The target is an RNA-binding S4 domain-containing protein from a candidate division Zixibacteria bacterium.

Target sequence: MRIDDYLSTVFLIKRRTVAKDWIQAGKVRLNGGRTKPGHDVNAGDLIEIYYKNHKLKVEVLEVPGKSIPKAQAENYYKPIEDLEV

Starting antibody Fv, with heavy and light chains each numbered sequentially: VH: DVQLQESGPSLVKPSQTLSLTCSVTGDFTFRRIRSWIRKFPGNRLEYMGYVDYDDDKYYNPSLKSRISITRDTSKNQYYLDLNSVTTEDTATYYCANAGGDYWGQGTLVTVSA VL: DIVLTQSPATLSVTPGNSVSLSCRASQSLDKDLHWYQQKSHESPRLLIKFASRSMSGIPSRFSGSGSGTDFTLSINSVETEDFGMYFCQQAGSDPATFGGGTKLEIK

Modelled complex:
């Protein structure tokens, strides 16, 4: 699954188009590095997301095969760091 | 150490509102989704609903007209209100993380005249 | 709602023996099936996510398998601490639903 699709599917970023923009703006890191919207995500990957006032780092636990209920998003990633900035 | 703790009355009369509080310690994650689940006599579990970090709510359609789930983020507390209870609402009530990794110890609520 | 049917309802076993607990879904879940243990006077404990992914700290004697509609929780060499209720849960479709449970008891 593409990282832009993953981020929206697990509700870390509200829409896929917003996820693409953030990735291209460098607000999303994959395994410590800059990435592209079309890069595939795998279990064990580390994703950092720079929200306006908040940095989140997650480990990918599972990649969804389909749309999921929002409450189930927490089955797919594990917060590693959750910092107010 | 993450802990969830349910609190509220253990006995409620029919037609009243059941009100419970879930107090959370040791987990200050901003993007947390908390759920309420109940276990009836006879070991049947029912998912009641959740409130998420955007204050969006989901209620099981079986309860939608009677249930309200709210939160106070400053206290890290989550609330369940269930209106117009009957004896069929007698159950052990749990709060939990939506991912199921942490549950409260549960509180038994008996609905009886 | 997705109905989960667990069997058997009660499973009597001598410690040291192995058992399998069944969960069947009314429609395909792919791998979106989770297993919980609940001992007397305790809250549910998550054992397995996504049919086969063991949670951190769960003894290796617990394993899950299956996909689609048929799922199994296996306990290899049951220990006395394993007796209690076991529930399967789906959460891929709202509302999340639970199976009726299997009681694992000493023979």

Nothing here has been measured: all structures and effects on binding are a model's predictions.

The first design changes heavy I to Y at position 33 and heavy F to A at position 30. The predicted effect on affinity is detrimental. Heavy A30 keeps the backbone hydrogen bond to target D82 but lacks the ring that rested against target H54 and D82. Heavy Y33 extends its contacts to target A73 and E74, while heavy D52 and Y53 stop packing against target K70 and heavy D54 loses its salt bridge to it. Either substitution could be responsible, and the starting design remains the parent.

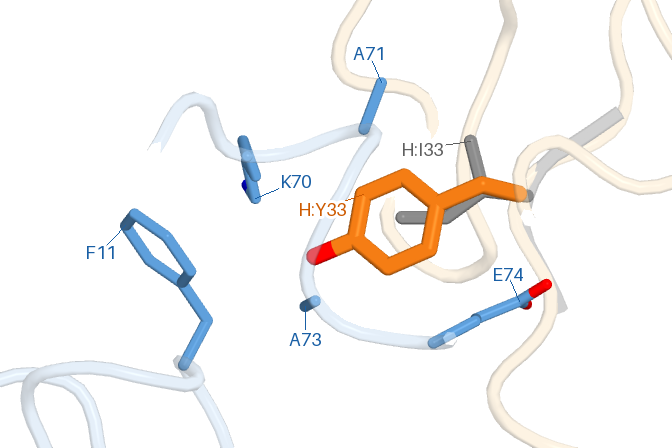
Heavy I to Y at position 33, with the old side chain gray, the new one orange, and target F11, K70, A71, A73 and E74 blue. Dashes in these pictures mark polar contacts in a single prediction; the text goes by what most predictions agree on, which may be fewer bonds.

Heavy I to E at position 33, paired with light F to L at position 50, is computed to be a strongly affinity-reducing change. No reliable bound structure emerges. In the parent, heavy I33 lies against target K70 and A71, and light F50 covers target E62, N75 and Y76. Placing a carboxylate near target E74 may be costly, as may removing the aromatic ring.

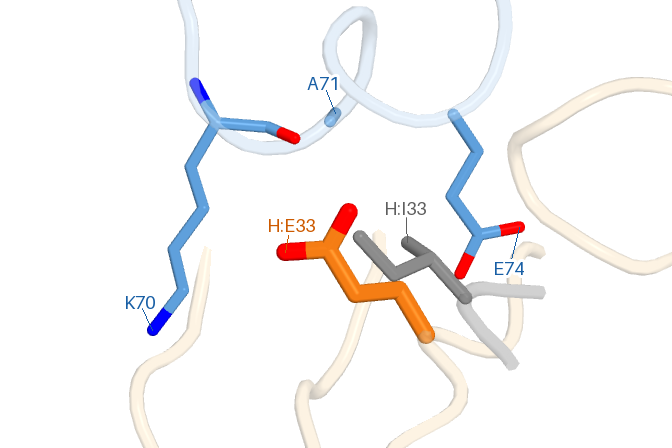
Heavy I to E at position 33, with target K70, A71 and E74.

With light R to Q at position 53 and light A to V at position 91, the modelled grip on the target is tighter than before. Light Q53 trades a salt bridge with target E62 for a hydrogen bond and releases the backbone of target L61. Light V91 meets target Q72 as alanine did, but offers more nonpolar surface. Light H34 gains hydrogen bonds to target Q72 and N75, and the backbone of heavy G99 switches from target E74 to N75. A better fit along this target helix plausibly outweighs the losses. This design becomes the parent.

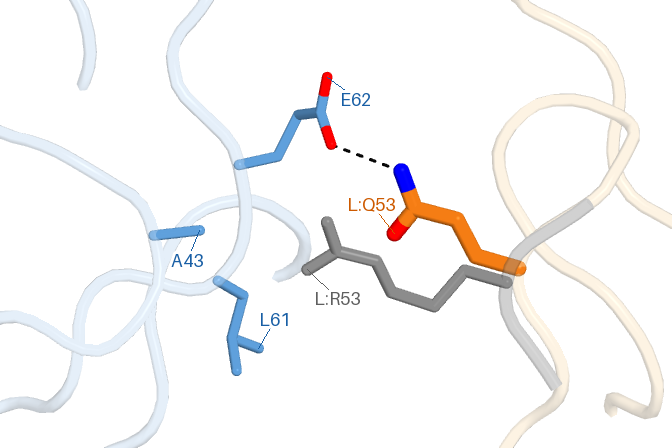
Light R to Q at position 53, with target A43, L61 and E62.

It would seem that heavy F to Y at position 28 and heavy R to Y at position 31 leave predicted affinity lower. Heavy Y28 gains packing against target P79 and D82. Heavy R31, however, donated hydrogen bonds to target Y51 and the backbone of target F11 and L12, whereas its replacement only leans on target L56. The backbone bond from heavy F30 to target D82 also goes. The added packing apparently does not repay these polar losses.

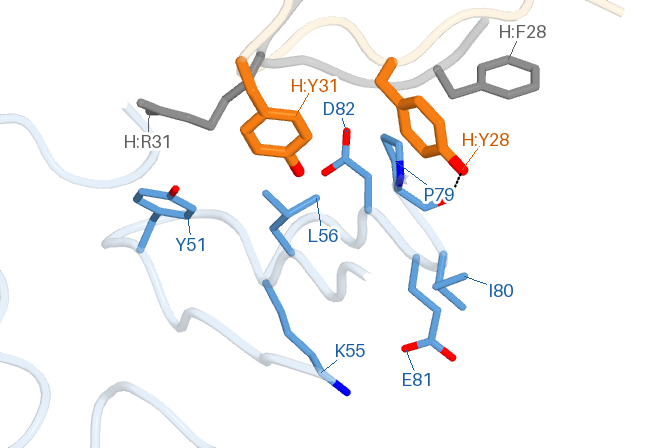
Heavy R to Y at position 31 and F to Y at position 28, with target Y51, L56, P79 and D82.

From what the model says, heavy F to I at position 28 with light V to F at position 91 likely diminishes binding. Heavy I28 reaches target P79, E81 and D82, and light F91 adds a backbone hydrogen bond to target Q72. Yet hydrogen bonds elsewhere break: light H34 to target Q72, heavy G99 to target N75, and heavy F30 to target D82. The ring may be too large to sit beside the helix without disturbing its neighbours.

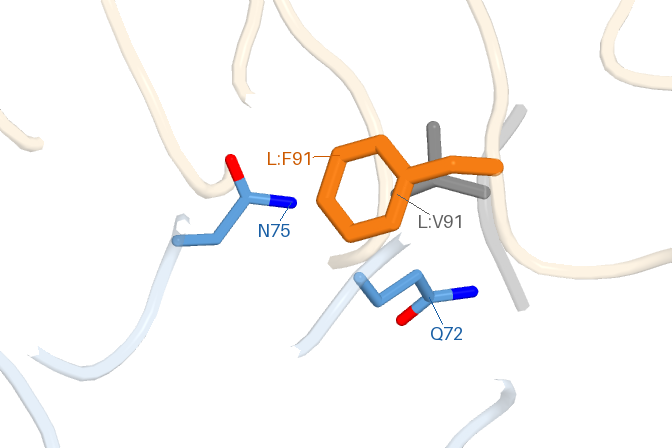
Light V to F at position 91, with target Q72 and N75.

Next come heavy Y to F at position 53 and heavy D to E at position 56, whose expected effect on affinity is beneficial. Without the hydroxyl, heavy F53 gives up a hydrogen bond to the backbone of target F11, but it still rests on target K70. Heavy D56 only grazed that lysine, while glutamate, one methylene longer, forms a salt bridge with it. The extra reach is a likely explanation, although neither substitution is tested alone. Both pass into the new parent.

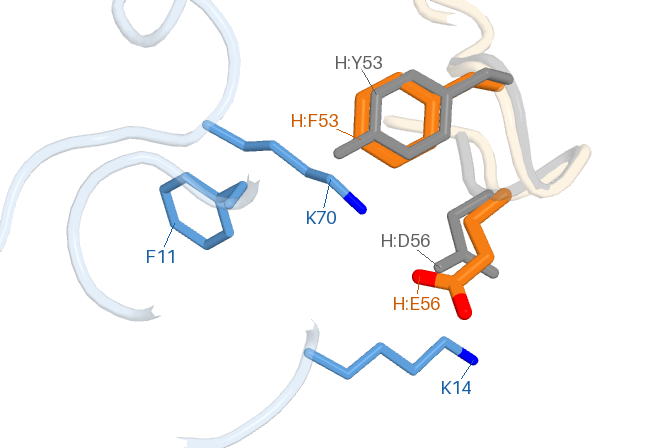
Heavy Y to F at position 53 and D to E at position 56, with target F11, K14 and K70.

In the modelled complex, heavy A to P at position 98 with light V to M at position 91 is an affinity-reducing change. Heavy P98 touches target A71 as alanine did, while light M91 moves from target Q72 to A71. The hydrogen bonds from light H34 to target Q72 and heavy G99 to target N75 break again, as does the salt bridge from light D32 to target K66. New polar contacts with target K70 and N75 do not appear to compensate.

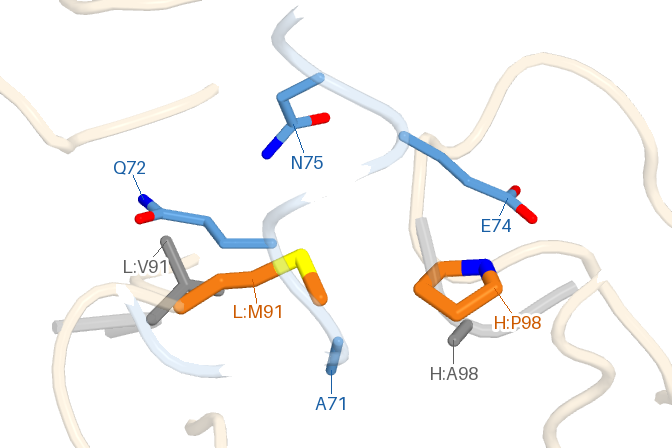
Light V to M at position 91 and heavy A to P at position 98, with target A71, Q72, E74 and N75.

A design with heavy T to I at position 29, heavy D to E at position 52 and light D to K at position 94 has a far looser predicted grip. It cannot be placed on the target with confidence, so only the parent offers clues. There, heavy T29 contacts target P79, light D94 brushes target P69, and heavy D52 both packs and pairs its charge with target K70. That pairing may depend on side-chain length as well as charge.

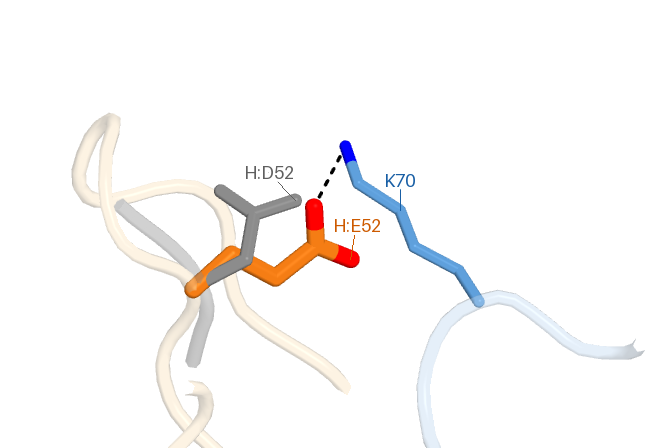
Heavy D to E at position 52, with target K70.

Heavy F to L at position 53, D to L at position 54 and G to F at position 99 would seem to leave computed affinity higher. Heavy L53 leaves target K70 and skims a largely hydrophobic patch of target F11, L12, Y51, L56 and Y77. Heavy L54 exchanges a salt bridge with target K14 for packing against target Y51. Heavy F99 lies against target Q72 and N75 and makes a main-chain hydrogen bond with target A71.

The binder also shifts, bringing heavy T29 onto target I80 and D82 while heavy F30 loses its packing. Added nonpolar contact probably helps, but the gain cannot be assigned to one substitution. All three are carried forward in the new parent.

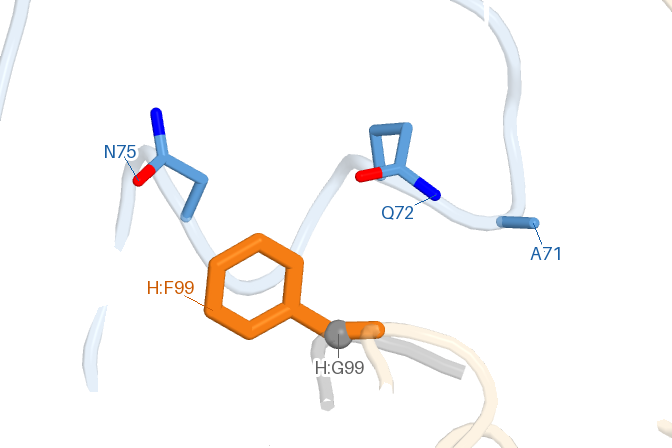
Heavy G to F at position 99, with target A71, Q72 and N75.

According to the model, heavy Y to F at position 50 with heavy D to N at position 52 likely diminishes binding a great deal. Heavy F50 retains the contacts with target K70 and A71, but neutral heavy N52 loses target K70 and finds no stable partner. Heavy E56 also loses its salt bridges to target K14 and K70. The contacts point to the missing charge as the likelier cause, though the missing hydroxyl may contribute.

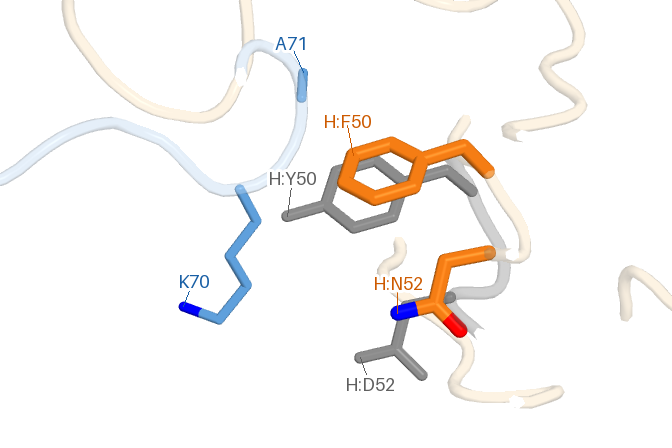
Heavy Y to F at position 50 and D to N at position 52, with target K70 and A71.

Another design combines heavy I to V at position 33, light D to S at position 32 and light G to Y at position 92. The predicted effect is severely detrimental, and no dependable complex is found. Valine shortens a side chain that lay against target K70 and E74, serine removes a charge paired with target K66, and tyrosine adds bulk near target P69. Any of these could matter.

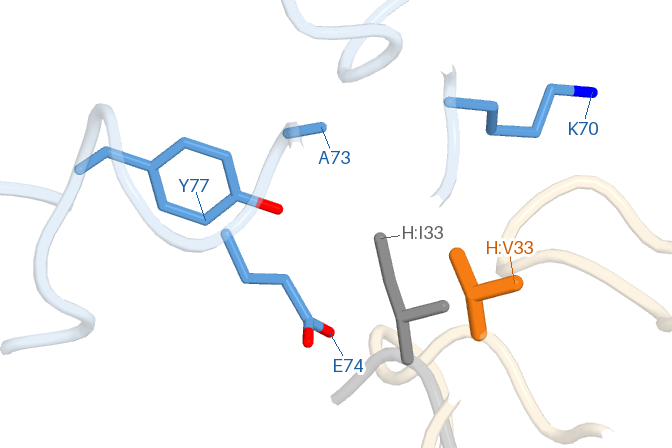
Heavy I to V at position 33, with target K70, A73, E74 and Y77.

Heavy L to P at position 53, together with light D to E at positions 30 and 32, is modelled as a sharply affinity-reducing change. The binding geometry is left uncertain. Both light aspartates already form salt bridges with target K66 in the parent, so longer side chains may fit less well. Heavy L53 makes only glancing contact, but proline restricts the backbone and could distort the loop carrying heavy D52.

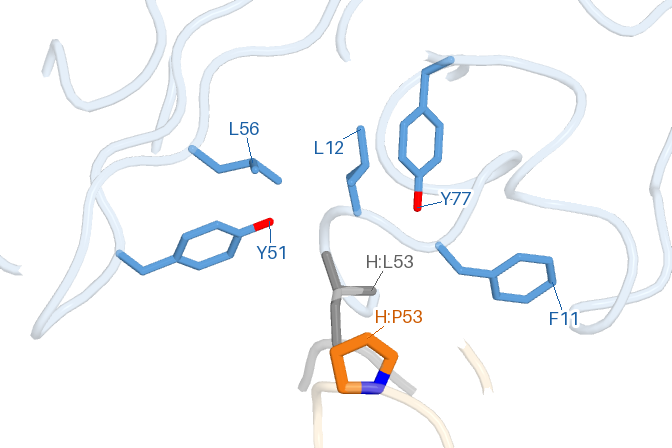
Heavy L to P at position 53, with target F11, L12, Y51, L56 and Y77.

With heavy F to L at position 30 and heavy I to R at position 33, the expected grip is much looser than the parent's. Again the model settles on no clear arrangement. Heavy F30 now holds target D82 through a backbone hydrogen bond, which leucine could also make. Suspicion therefore falls more on arginine, which puts a long, positive side chain where isoleucine met the positive target K70.

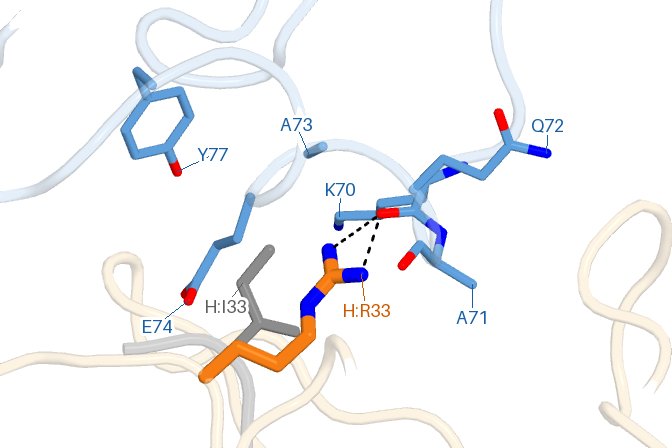
Heavy I to R at position 33, with target K70 through E74 and Y77.

It would seem that heavy R to I at position 31 and heavy L to R at position 53 leave predicted affinity far lower. Heavy I31 finds packing against target L56, Y77 and P79 but forfeits the salt bridges to target D82 and E84. Heavy R53 forms hydrogen bonds with target Y51 and the backbone of target F11 and L12, while heavy T29 comes away from target P79, I80 and D82. The new contacts appear to be a poor exchange for the hold on this acidic stretch.

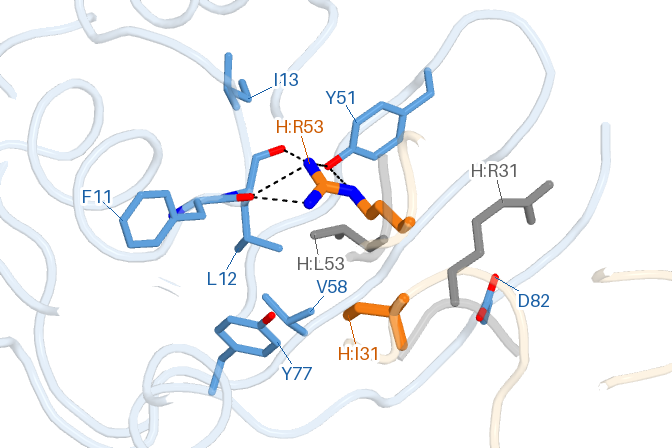
Heavy R to I at position 31 and L to R at position 53, with target F11, L12, Y51, Y77 and D82.

The model suggests that light D to N at position 32 with light V to Y at position 91 greatly diminishes binding. Light N32 makes a hydrogen bond to target Q72 in place of the salt bridge to target K66. Light Y91, like methionine earlier, moves from target Q72 to A71, and heavy Y50 loses contact with that alanine. Lost charge and crowding at the helix are both plausible causes.

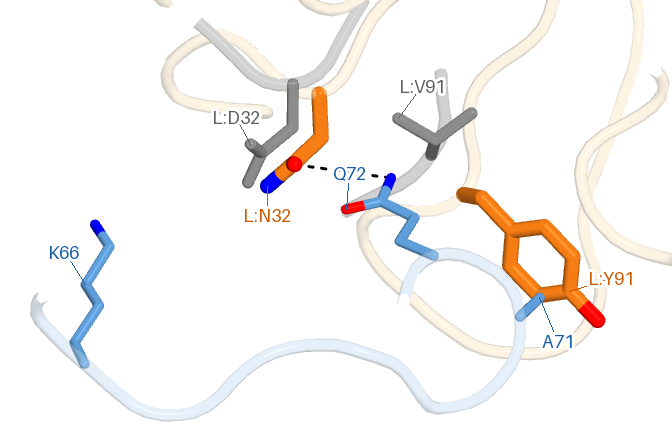
Light V to Y at position 91 and D to N at position 32, with target K66, A71 and Q72.

For heavy D to S at position 52 with light F to Q at position 50, the computed effect on affinity is strongly detrimental. There is no trustworthy structure to inspect. Serine cannot keep the parent's salt bridge to target K70, and glutamine lacks the ring that lay against target N75, so either loss may be at work.

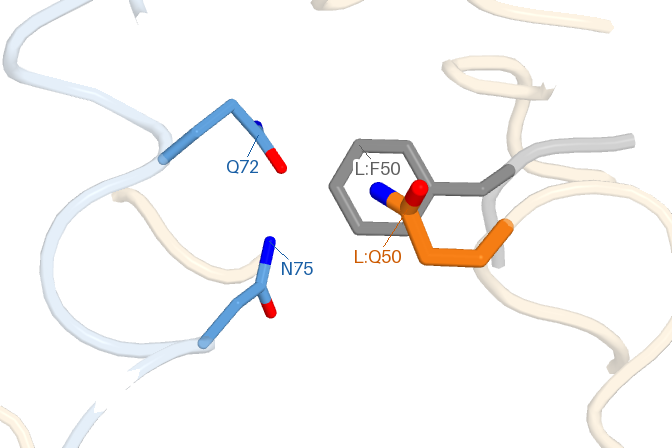
Light F to Q at position 50, with target Q72 and N75.

The best design is thus the standing parent, with heavy L53, L54, E56 and F99 and light Q53 and V91. It is predicted to bind far better than the starting antibody, through a confidently modelled interface.

Its sequence: VH: DVQLQESGPSLVKPSQTLSLTCSVTGDFTFRRIRSWIRKFPGNRLEYMGYVDLLDEKYYNPSLKSRISITRDTSKNQYYLDLNSVTTEDTATYYCANAFGDYWGQGTLVTVSA VL: DIVLTQSPATLSVTPGNSVSLSCRASQSLDKDLHWYQQKSHESPRLLIKFASQSMSGIPSRFSGSGSGTDFTLSINSVETEDFGMYFCQQVGSDPATFGGGTKLEIK

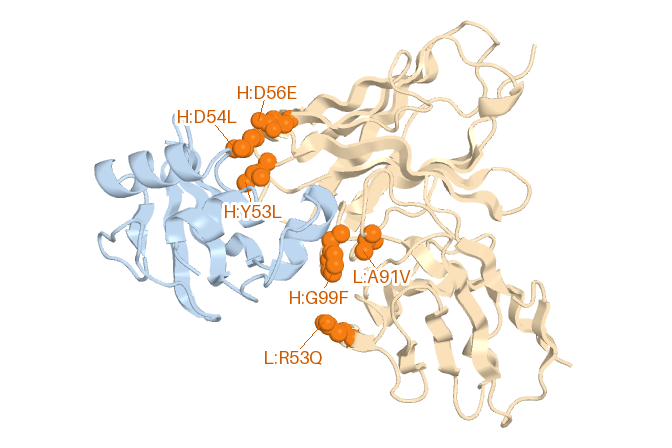
The whole final complex, with the target pale blue, the binder pale orange and the side chains that differ from the start as orange spheres.

The predictions favor a binder that fits closely around the target helix from K70 to N75 and matches the charges on either side. Nonpolar and aromatic side chains line the helix: heavy I33, Y50, A98 and F99, and light F50 and V91. Light H34 and K49 add hydrogen bonds to target Q72 and N75. The target's lysines call for acids of suitable length, with heavy D52 and E56 at target K70, heavy E56 also at target K14, and light D30 and D32 at target K66. Its acids call for arginines, with heavy R31 at target D82 and E84 and heavy R32 at target E74. Heavy T29 lies along target P79 to D82, and heavy L54 supplies a nonpolar partner for target Y51.

The predictions disfavor designs that replace heavy R31, I33 or D52 or light D32 or F50, or that enlarge light 91 to F, M or Y. Because every substitution comes with others, these are recurring patterns and not isolated effects. Across them, extra packing seldom improves predicted binding when it disturbs the polar contacts at target K66, K70, Q72 or D82.